Client: The target is the HTH iclR-type domain-containing protein from a Candidatus Lokiarchaeota archaeon, possibly just one domain of it.

Target sequence: MCANERIDYKLEILSILEDNPFGLTITEISDKTGFHRNTVSKYVSILEAEGLLNKRKISAARLYFSKKRKKLRKNLVVNFIQALLGAIKEKFPNEREAIKDIGRNILLDFDFPIGNLYLDEFKKAKKSKDISPKLKLFKEFYNAFDFFQDDLEISIIKLNNNKITYRISGSEFLEPKGKYLYFYYIACGITEATYLNNLNLEIECNVENLHLTGNPKENFIDITLKTQK

Starting minibinder: MSLKRIIRMLFRFAFRFFDNFPDADDDELYEFFSVLDSILDAFAKHSKNSSDSDDFDSFVDEAEDRFESFFARFEARRR

Folding the sequences together gives this model.
């Protein structure tokens, strides 16, 4: 039982940059870390000299990027999707069903990077005659779609013969203002298409409950999968 | 209707970029995002100023041409 309270300025700056792959200015890094601008500037220069980050001037702004490709690629995809969904919701806030329909078609338009392990679990469930094991696959599918989130918690809060309700918490898309909620409507559409295409099972997947507060630990969304027969 | 078509196009080209260029560096990723962002901004302005379906089809065709032109030049540059 050991807690190390020492703060490594380089590690904290690298961590923030890895979570923001489109780049941050010195001011933005200072705001996100709480470090003074002079401290940030000093350690950013050290990290650049060590080959651990890049800088690029874009218009009047100087942006800094982490060079850690694996972590960068994961966070890049998440941050890109967040930026796109936020912009769409800001401009078109009342389009939940259109967004869900996009989700139904997104796998048909390109080879979405869903892990092979998810497909193996669907193959096993396809052999079962029971519906409940098929409905329980949502966690595996959701993890494949949302696989960049390490702190995600998914629990079953209701289950019967034709319905399952999942509570999802800890997702980066559950920020207090609901900026990224369209992610879950896309996910519901993808879920419906995946069950139809891989299990020949028609389901309805809907957002049932939403709880967003200023405290991220309290935030959750409930998603229900229900068979239609 | 028109919104679904634009969003579907944006996601299609975004995932095509990630599929075809998984080793893209930060400059290349920013270049692609700039094209996508400019099309989204142009669509927001277009949707405020026009409801004509022929004008929208022309907008979509032009946006798709911009993406295809981007990909052609991007692929040629990486060869």
């Amino acid at each position: 039982m050991c807690a190390n309270e020492r703060i490594d300025y380089k590690l904290e700056i690298l961590s923030i940059l890895e979570d923001n792959p489109f780049g941050l200015t010195i001011t933005e890094i200072s705001d996100k870390t709480g470090f003074h601008r002079n401290t940030v500037s000093k350690y950013v220069s050290i990290l650049e000299a060590e080959g651990l980050l890049n800088k690029r001037k874009i218009s009047a702004a100087r942006l800094y990027f982490s060079k850690k490709r694996k972590k960068l690629r994961k966070n890049l995809v998440v941050n890109f999707i967040q930026a796109l969904l936020g912009a769409i919701k800001e401009k078109f806030p009342n389009e939940r069903e259109a967004i869900k329909d996009i989700g139904r078609n997104i796998l048909l338009d390109f080879d979405f990077p869903i892990g092979n392990l998810y497909l193996d679990e669907f193959k096993k469930a396809k052999k079962s005659k029971d519906i409940s094991p098929k409905l329980k696959l949502f966690k595996e599918f959701y993890n494949a779609f949302d696989f960049f989130q390490d702190d995600l918690e998914i629990s079953i809060i209701k289950l019967n013969n034709n319905k399952i309700t999942y509570r999802i918490s800890g997702s980066e898309f559950l920020e207090p203002k609901g900026k990224y909620l369209y992610f879950y409507y896309i996910a519901c559409g993808i879920t419906e298409a995946t069950y139809l295409n891989n299990l020949n099972l028609e389901i309805e997947c809907n957002v049932e409950n939403l709880h967003l507060t200023g405290n991220p630990k309290e935030n959750f969304i409930d998603i229900t999968l229900k068979t239609q027969k | 209707m028109s919104l679904k078509r634009i969003i579907r196009m944006l996601f299609r080209f975004a995932f095509r970029f990630f599929d075809n260029f998984p080793d893209a560096d930060d400059d290349e990723l920013y270049e692609f995002f700039s094209v996508l962002d400019s099309i989204l901004d142009a669509f927001a302005k277009h949707s405020k100023n026009s409801s004509d379906s022929d004008d929208f089809d022309s907008f979509v065709d032009e946006a798709e041409d911009r993406f295809e032109s981007f990909f052609a030049r991007f692929e040629a540059r990486r060869r």

Consultant: All structures and outcomes here are computed rather than measured, with each effect drawn from comparing modelled interfaces.

Client: What does p.Leu40Tyr do to the starting binder, our reference?

Consultant: It is predicted to impair binding severely. Leu40, in helix 2, grazes the target's Leu84 and Ala87, while the tyrosine candidate has no reliable placement. A bulky, polar-tipped ring may not fit there.

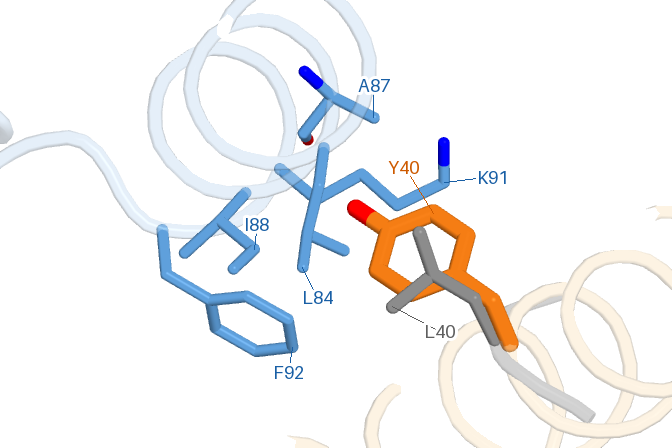
p.Leu40Tyr on the reference pose near target Leu84 and Ala87, with the old side chain gray, the new orange and target residues blue. Dashes in these pictures mark polar contacts in a single prediction; the text counts only contacts that most of the models share.

Client: And p.Ala24Glu, in the loop?

Consultant: This candidate is predicted to bind worse. Ala24 has no stable target contact and the glutamate version docks uncertainly, so contacts don't explain the loss.

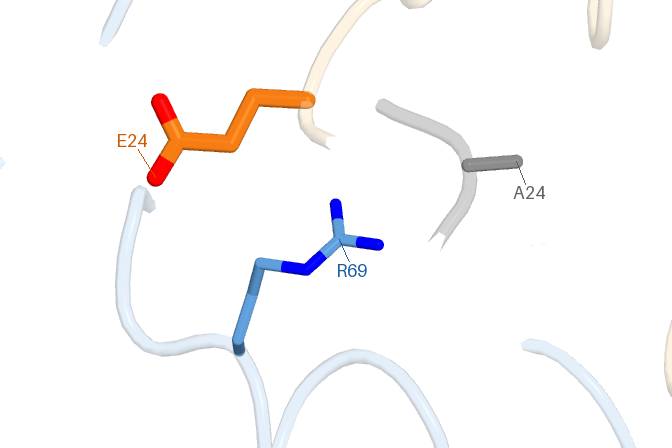
p.Ala24Glu on the reference pose, near target Arg69.

Client: What about p.Ala24Lys with p.Ala44Gly?

Consultant: The pair is predicted to be very damaging. Neither alanine holds a steady contact, and no dependable complex emerges. Glycine might loosen helix 2, but the effects can't be separated.

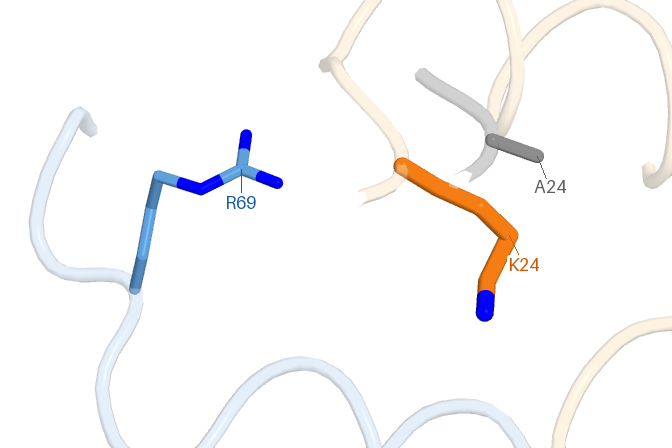
p.Ala24Lys near target Arg69.

Client: How does p.Leu29Gln fare?

Consultant: It is predicted to diminish binding. Leu29, in helix 2, rests against target Leu76; with glutamine, the pose becomes uncertain. A polar amide probably suits that greasy neighbor poorly.

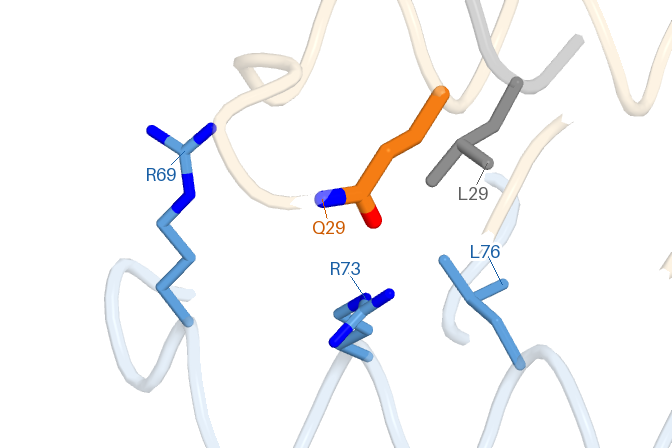
p.Leu29Gln with target Arg69, Arg73 and Leu76.

Client: Take p.Ile7Met and p.Arg8Lys, in helix 1.

Consultant: Together they are predicted to impair binding. Ile7 nestles against target Ile88 and Ile102, and Arg8 forms a salt bridge with target Asp109. The candidate can't be placed confidently. Hydrophobicity and charge are preserved, so shape may matter at either site.

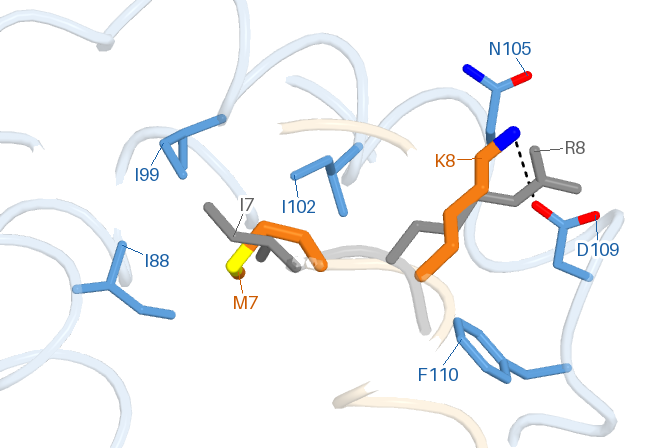
p.Ile7Met and p.Arg8Lys near target Ile88, Ile102 and Asp109.

Client: Suppose we combine p.Phe11Ile and p.Phe15Tyr?

Consultant: They are predicted to be tolerated. In helix 1, Phe11 meets target Leu84, Ile106 and Ile186, and Phe15 meets Phe110 and Phe112. The binder shifts and both replacements settle on Phe110, perhaps offsetting the lost packing.

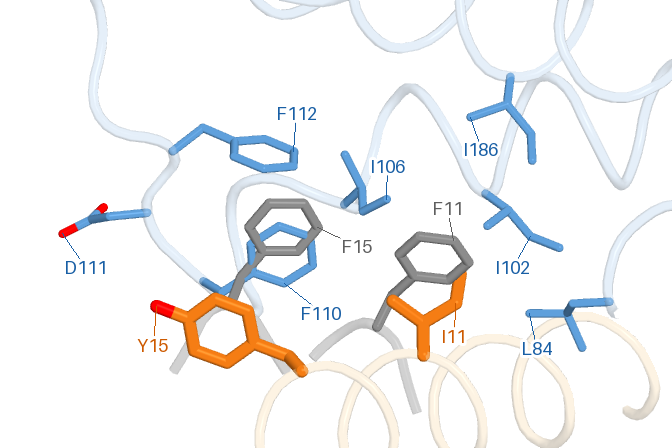
p.Phe11Ile and p.Phe15Tyr with target Leu84, Ile106, Phe110, Phe112 and Ile186.

Client: And p.Asp19Glu?

Consultant: Binding is predicted to stay about the same. Neither acid at this helix 1 position engages the target consistently, so the reference stands.

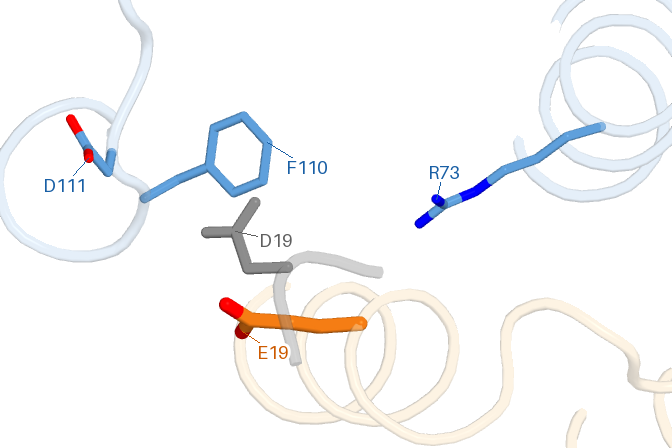
p.Asp19Glu near target Arg73, Phe110 and Asp111.

Client: What happens with p.Ala14Val plus p.Ser47Arg?

Consultant: This candidate is predicted to bind better and becomes the reference. In helix 1, Val14 packs against target Phe80, which alanine only brushed. In helix 2, Ser47 hardly reached target Phe92, whereas Arg47 lies against it and forms a salt bridge with Glu95. The pose shifts, and binder Ala44 also meets Phe92. Either mutation could contribute.

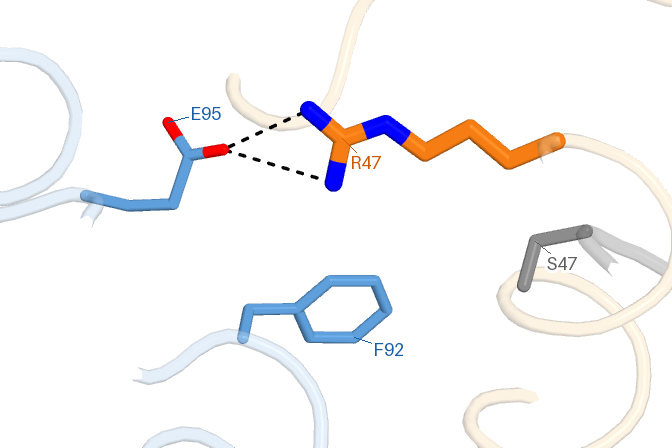
p.Ser47Arg with target Phe92 and Glu95.

Client: From there, p.Arg47Tyr?

Consultant: It is predicted to diminish binding. Tyrosine keeps the contact with target Phe92 but gives up the Glu95 salt bridge, and binder Leu29 loses its contact with Phe80. Positive charge seems valuable here.

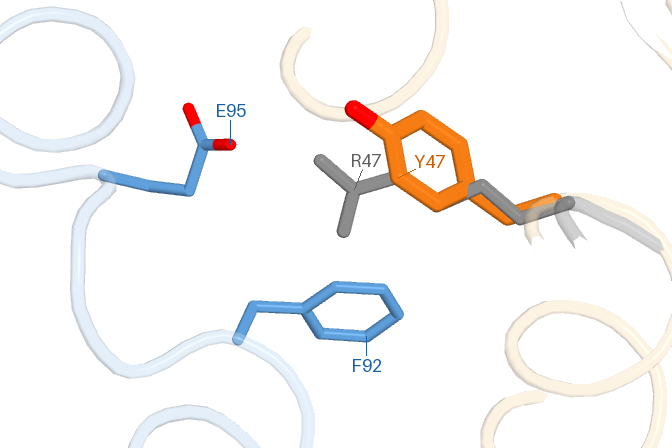
p.Arg47Tyr with target Phe92 and Glu95, the reference overlaid on the candidate's pose.

Client: How about p.Phe18Gln with p.Asp26Ala?

Consultant: They are predicted to impair binding heavily, leaving no trustworthy pose. Phe18, in helix 1, leans on target Phe80, while Asp26, in helix 2, only skims Leu76. Lost aromatic packing is a plausible cause, though it isn't isolated.

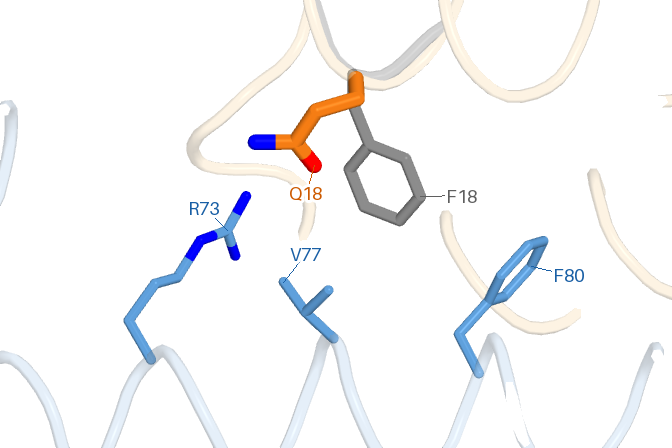
p.Phe18Gln on the reference pose, with target Arg73, Val77 and Phe80.

Client: And p.Phe11Met with p.Leu29Lys?

Consultant: The candidate is predicted to bind far worse. In the reference, Phe11 contacts target Leu84 and Ile186, and Leu29 contacts Phe80; afterwards the docking is unresolved. Since position 11 accepted isoleucine in an earlier pair and position 29 fared poorly with glutamine, I suspect the charged lysine.

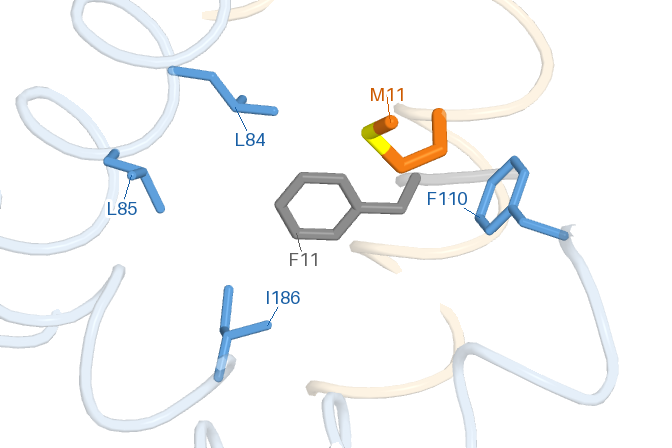
p.Phe11Met with target Leu84, Leu85, Phe110 and Ile186.

Client: What of p.Phe32Tyr and p.Leu36Phe, in helix 2?

Consultant: The combination is predicted to be damaging. Both positions retain their contact with target Phe80, and Phe36 adds Leu84, so the contacts alone offer no explanation. The larger side chains may crowd the surface.

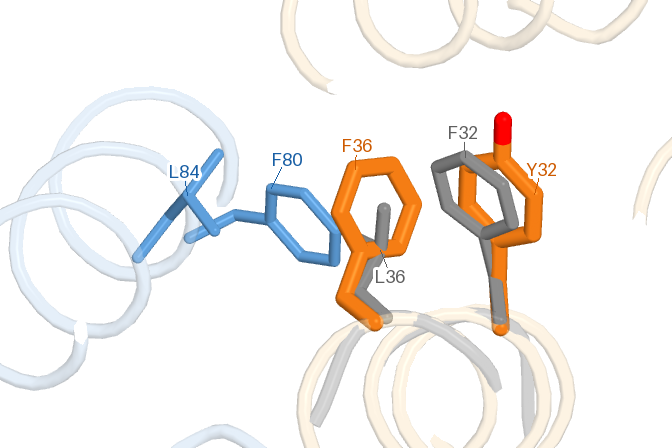
p.Phe32Tyr and p.Leu36Phe with target Phe80 and Leu84, the reference overlaid on the candidate's pose.

Client: And p.Phe32Leu alone?

Consultant: It is predicted to boost binding greatly, making this the new reference. Leucine still packs against target Phe80, while binder Phe33 gains Ala87 and binder Leu36 gains Leu84. A smaller hydrophobic residue may let helix 2 seat more closely.

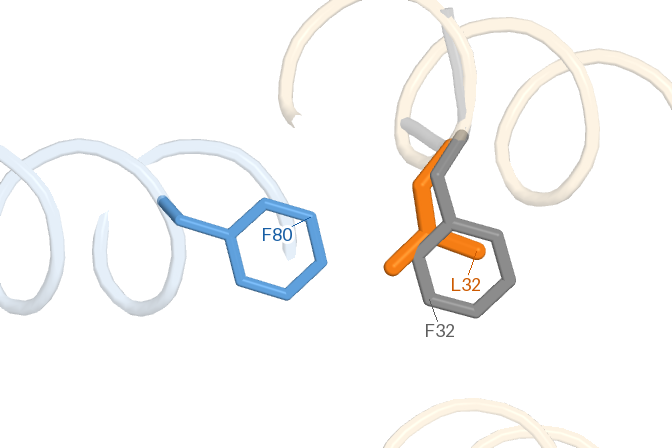
p.Phe32Leu with target Phe80, the reference overlaid on the candidate's pose.

Client: Then p.Phe33Ile with p.Phe43Tyr?

Consultant: These helix 2 mutations are predicted to diminish binding sharply. Phe33 spans target Phe80, Ala83, Leu84 and Ala87, but isoleucine misses Ala87. Tyr43 keeps phenylalanine's contact with target Phe92. The shorter reach or the added hydroxyl could be responsible.

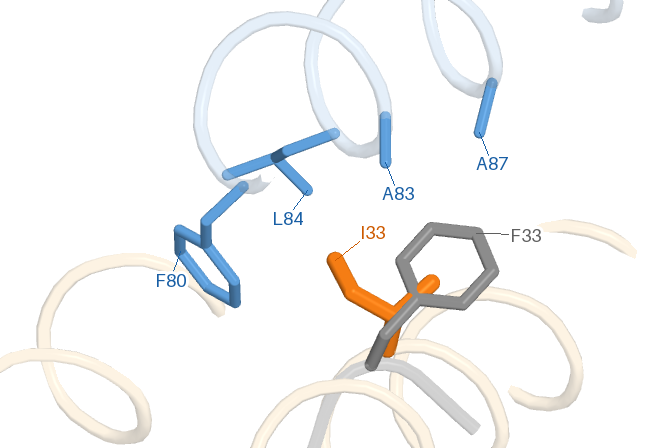
p.Phe33Ile with target Phe80, Ala83, Leu84 and Ala87.

Client: What does p.Phe11Trp do?

Consultant: It is predicted to be tolerated, and the reference stays. Phe11 here touches target Ile186, whereas tryptophan meets Ile81 and Leu84, apparently an even trade of hydrophobic partners.

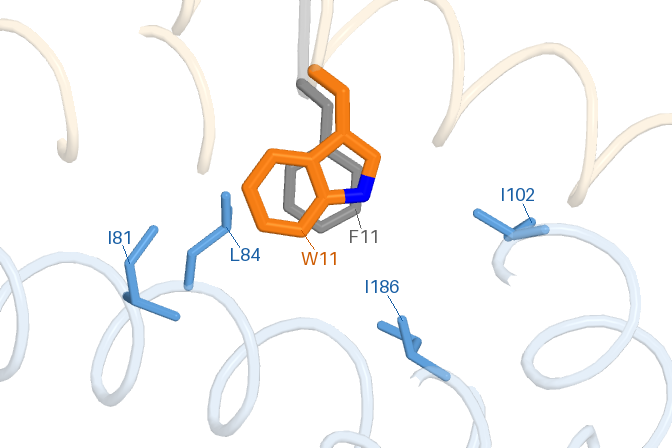
p.Phe11Trp with target Ile81, Leu84, Ile102 and Ile186.

Client: Consider p.Phe15Gly with p.Leu36Ser.

Consultant: The pair is predicted to improve binding and is carried forward as the reference. Phe15 packed against target Phe110 and Leu36 against Leu84; their replacements make only glancing contact. However, binder Phe11 and Phe18 now reach Phe110, and Arg8 packs against Asp109. Removing bulk may make room for these neighbors, though neither mutation can be credited alone.

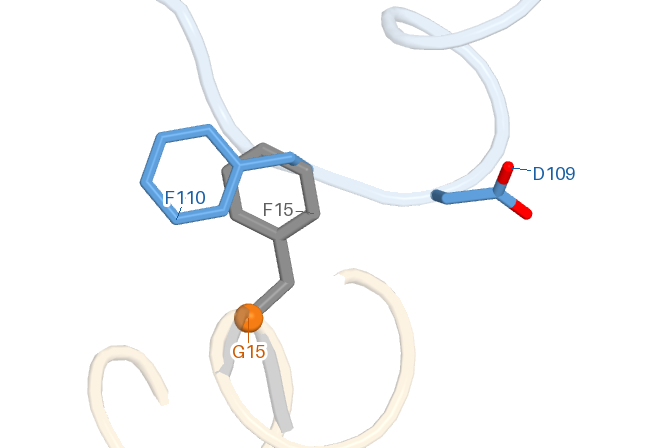
p.Phe15Gly with target Asp109 and Phe110, the earlier binder overlaid on the candidate's pose.

Client: And p.Lys4His with p.Leu40Arg?

Consultant: They are predicted to be highly damaging, with no convincing complex. Lys4, in helix 1, pairs with target Asp101 and touches Ile102, while Leu40 now sits against Ala87, Ile88 and Lys91. Mostly neutral histidine could weaken the salt bridge, and arginine would bring positive charge into a largely hydrophobic site beside Lys91.

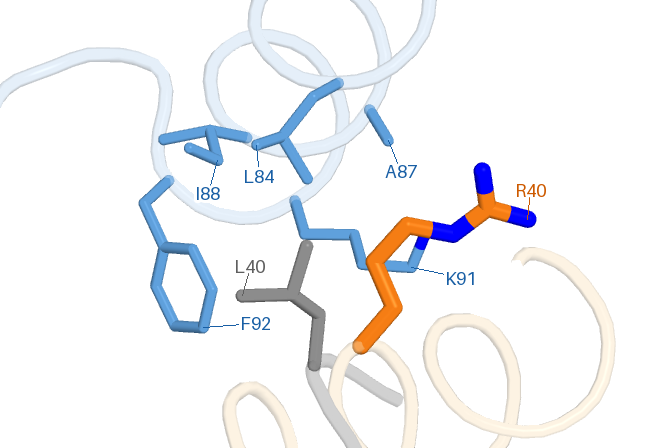
p.Leu40Arg on the reference pose, with target Leu84, Ala87, Ile88, Lys91 and Phe92.

Client: Which design is best overall?

Consultant: The one carrying p.Ala14Val, p.Phe15Gly, p.Phe32Leu, p.Leu36Ser and p.Ser47Arg. It is predicted to bind far better than the start, with a confidently modelled interface.

Its sequence: MSLKRIIRMLFRFVGRFFDNFPDADDDELYELFSVSDSILDAFAKHRKNSSDSDDFDSFVDEAEDRFESFFARFEARRR

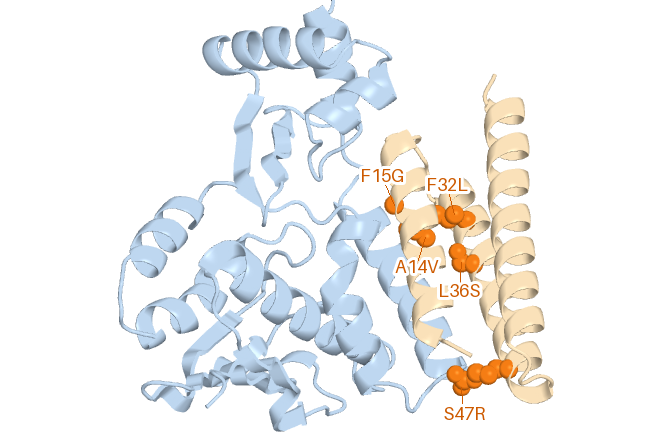
The final complex, target pale blue and binder pale orange, with side chains that differ from the start as orange spheres.

Client: What does this target want from a binder?

Consultant: The predictions favor two helices presenting a hydrophobic face edged with charges. Binder Val14, Phe18, Leu29, Leu32 and Phe33 surround target Phe80, with leucine preferred to phenylalanine at 32. Binder Ile7 and Leu40 cover target Ile88, and Phe43 and Ala44 meet Phe92. Position 11, against target Leu84, Ile106 and Phe110, accepts either phenylalanine or tryptophan. Small residues at 15 and 36 are favored as a pair.

At the edges, the binder's positive Lys4, Arg8 and Arg47 pair with target Asp101, Asp109 and Glu95. Its acidic Asp37 and Asp41 pair with target Lys91, although neither was varied.

The predictions argue against polar or charged residues at binder position 29, tyrosine or arginine at 40, charge at loop position 24, losing the positive charge at 47, and added bulk at 32 and 36 together. Some of these warnings rest on paired mutations or uncertain poses, so they are provisional.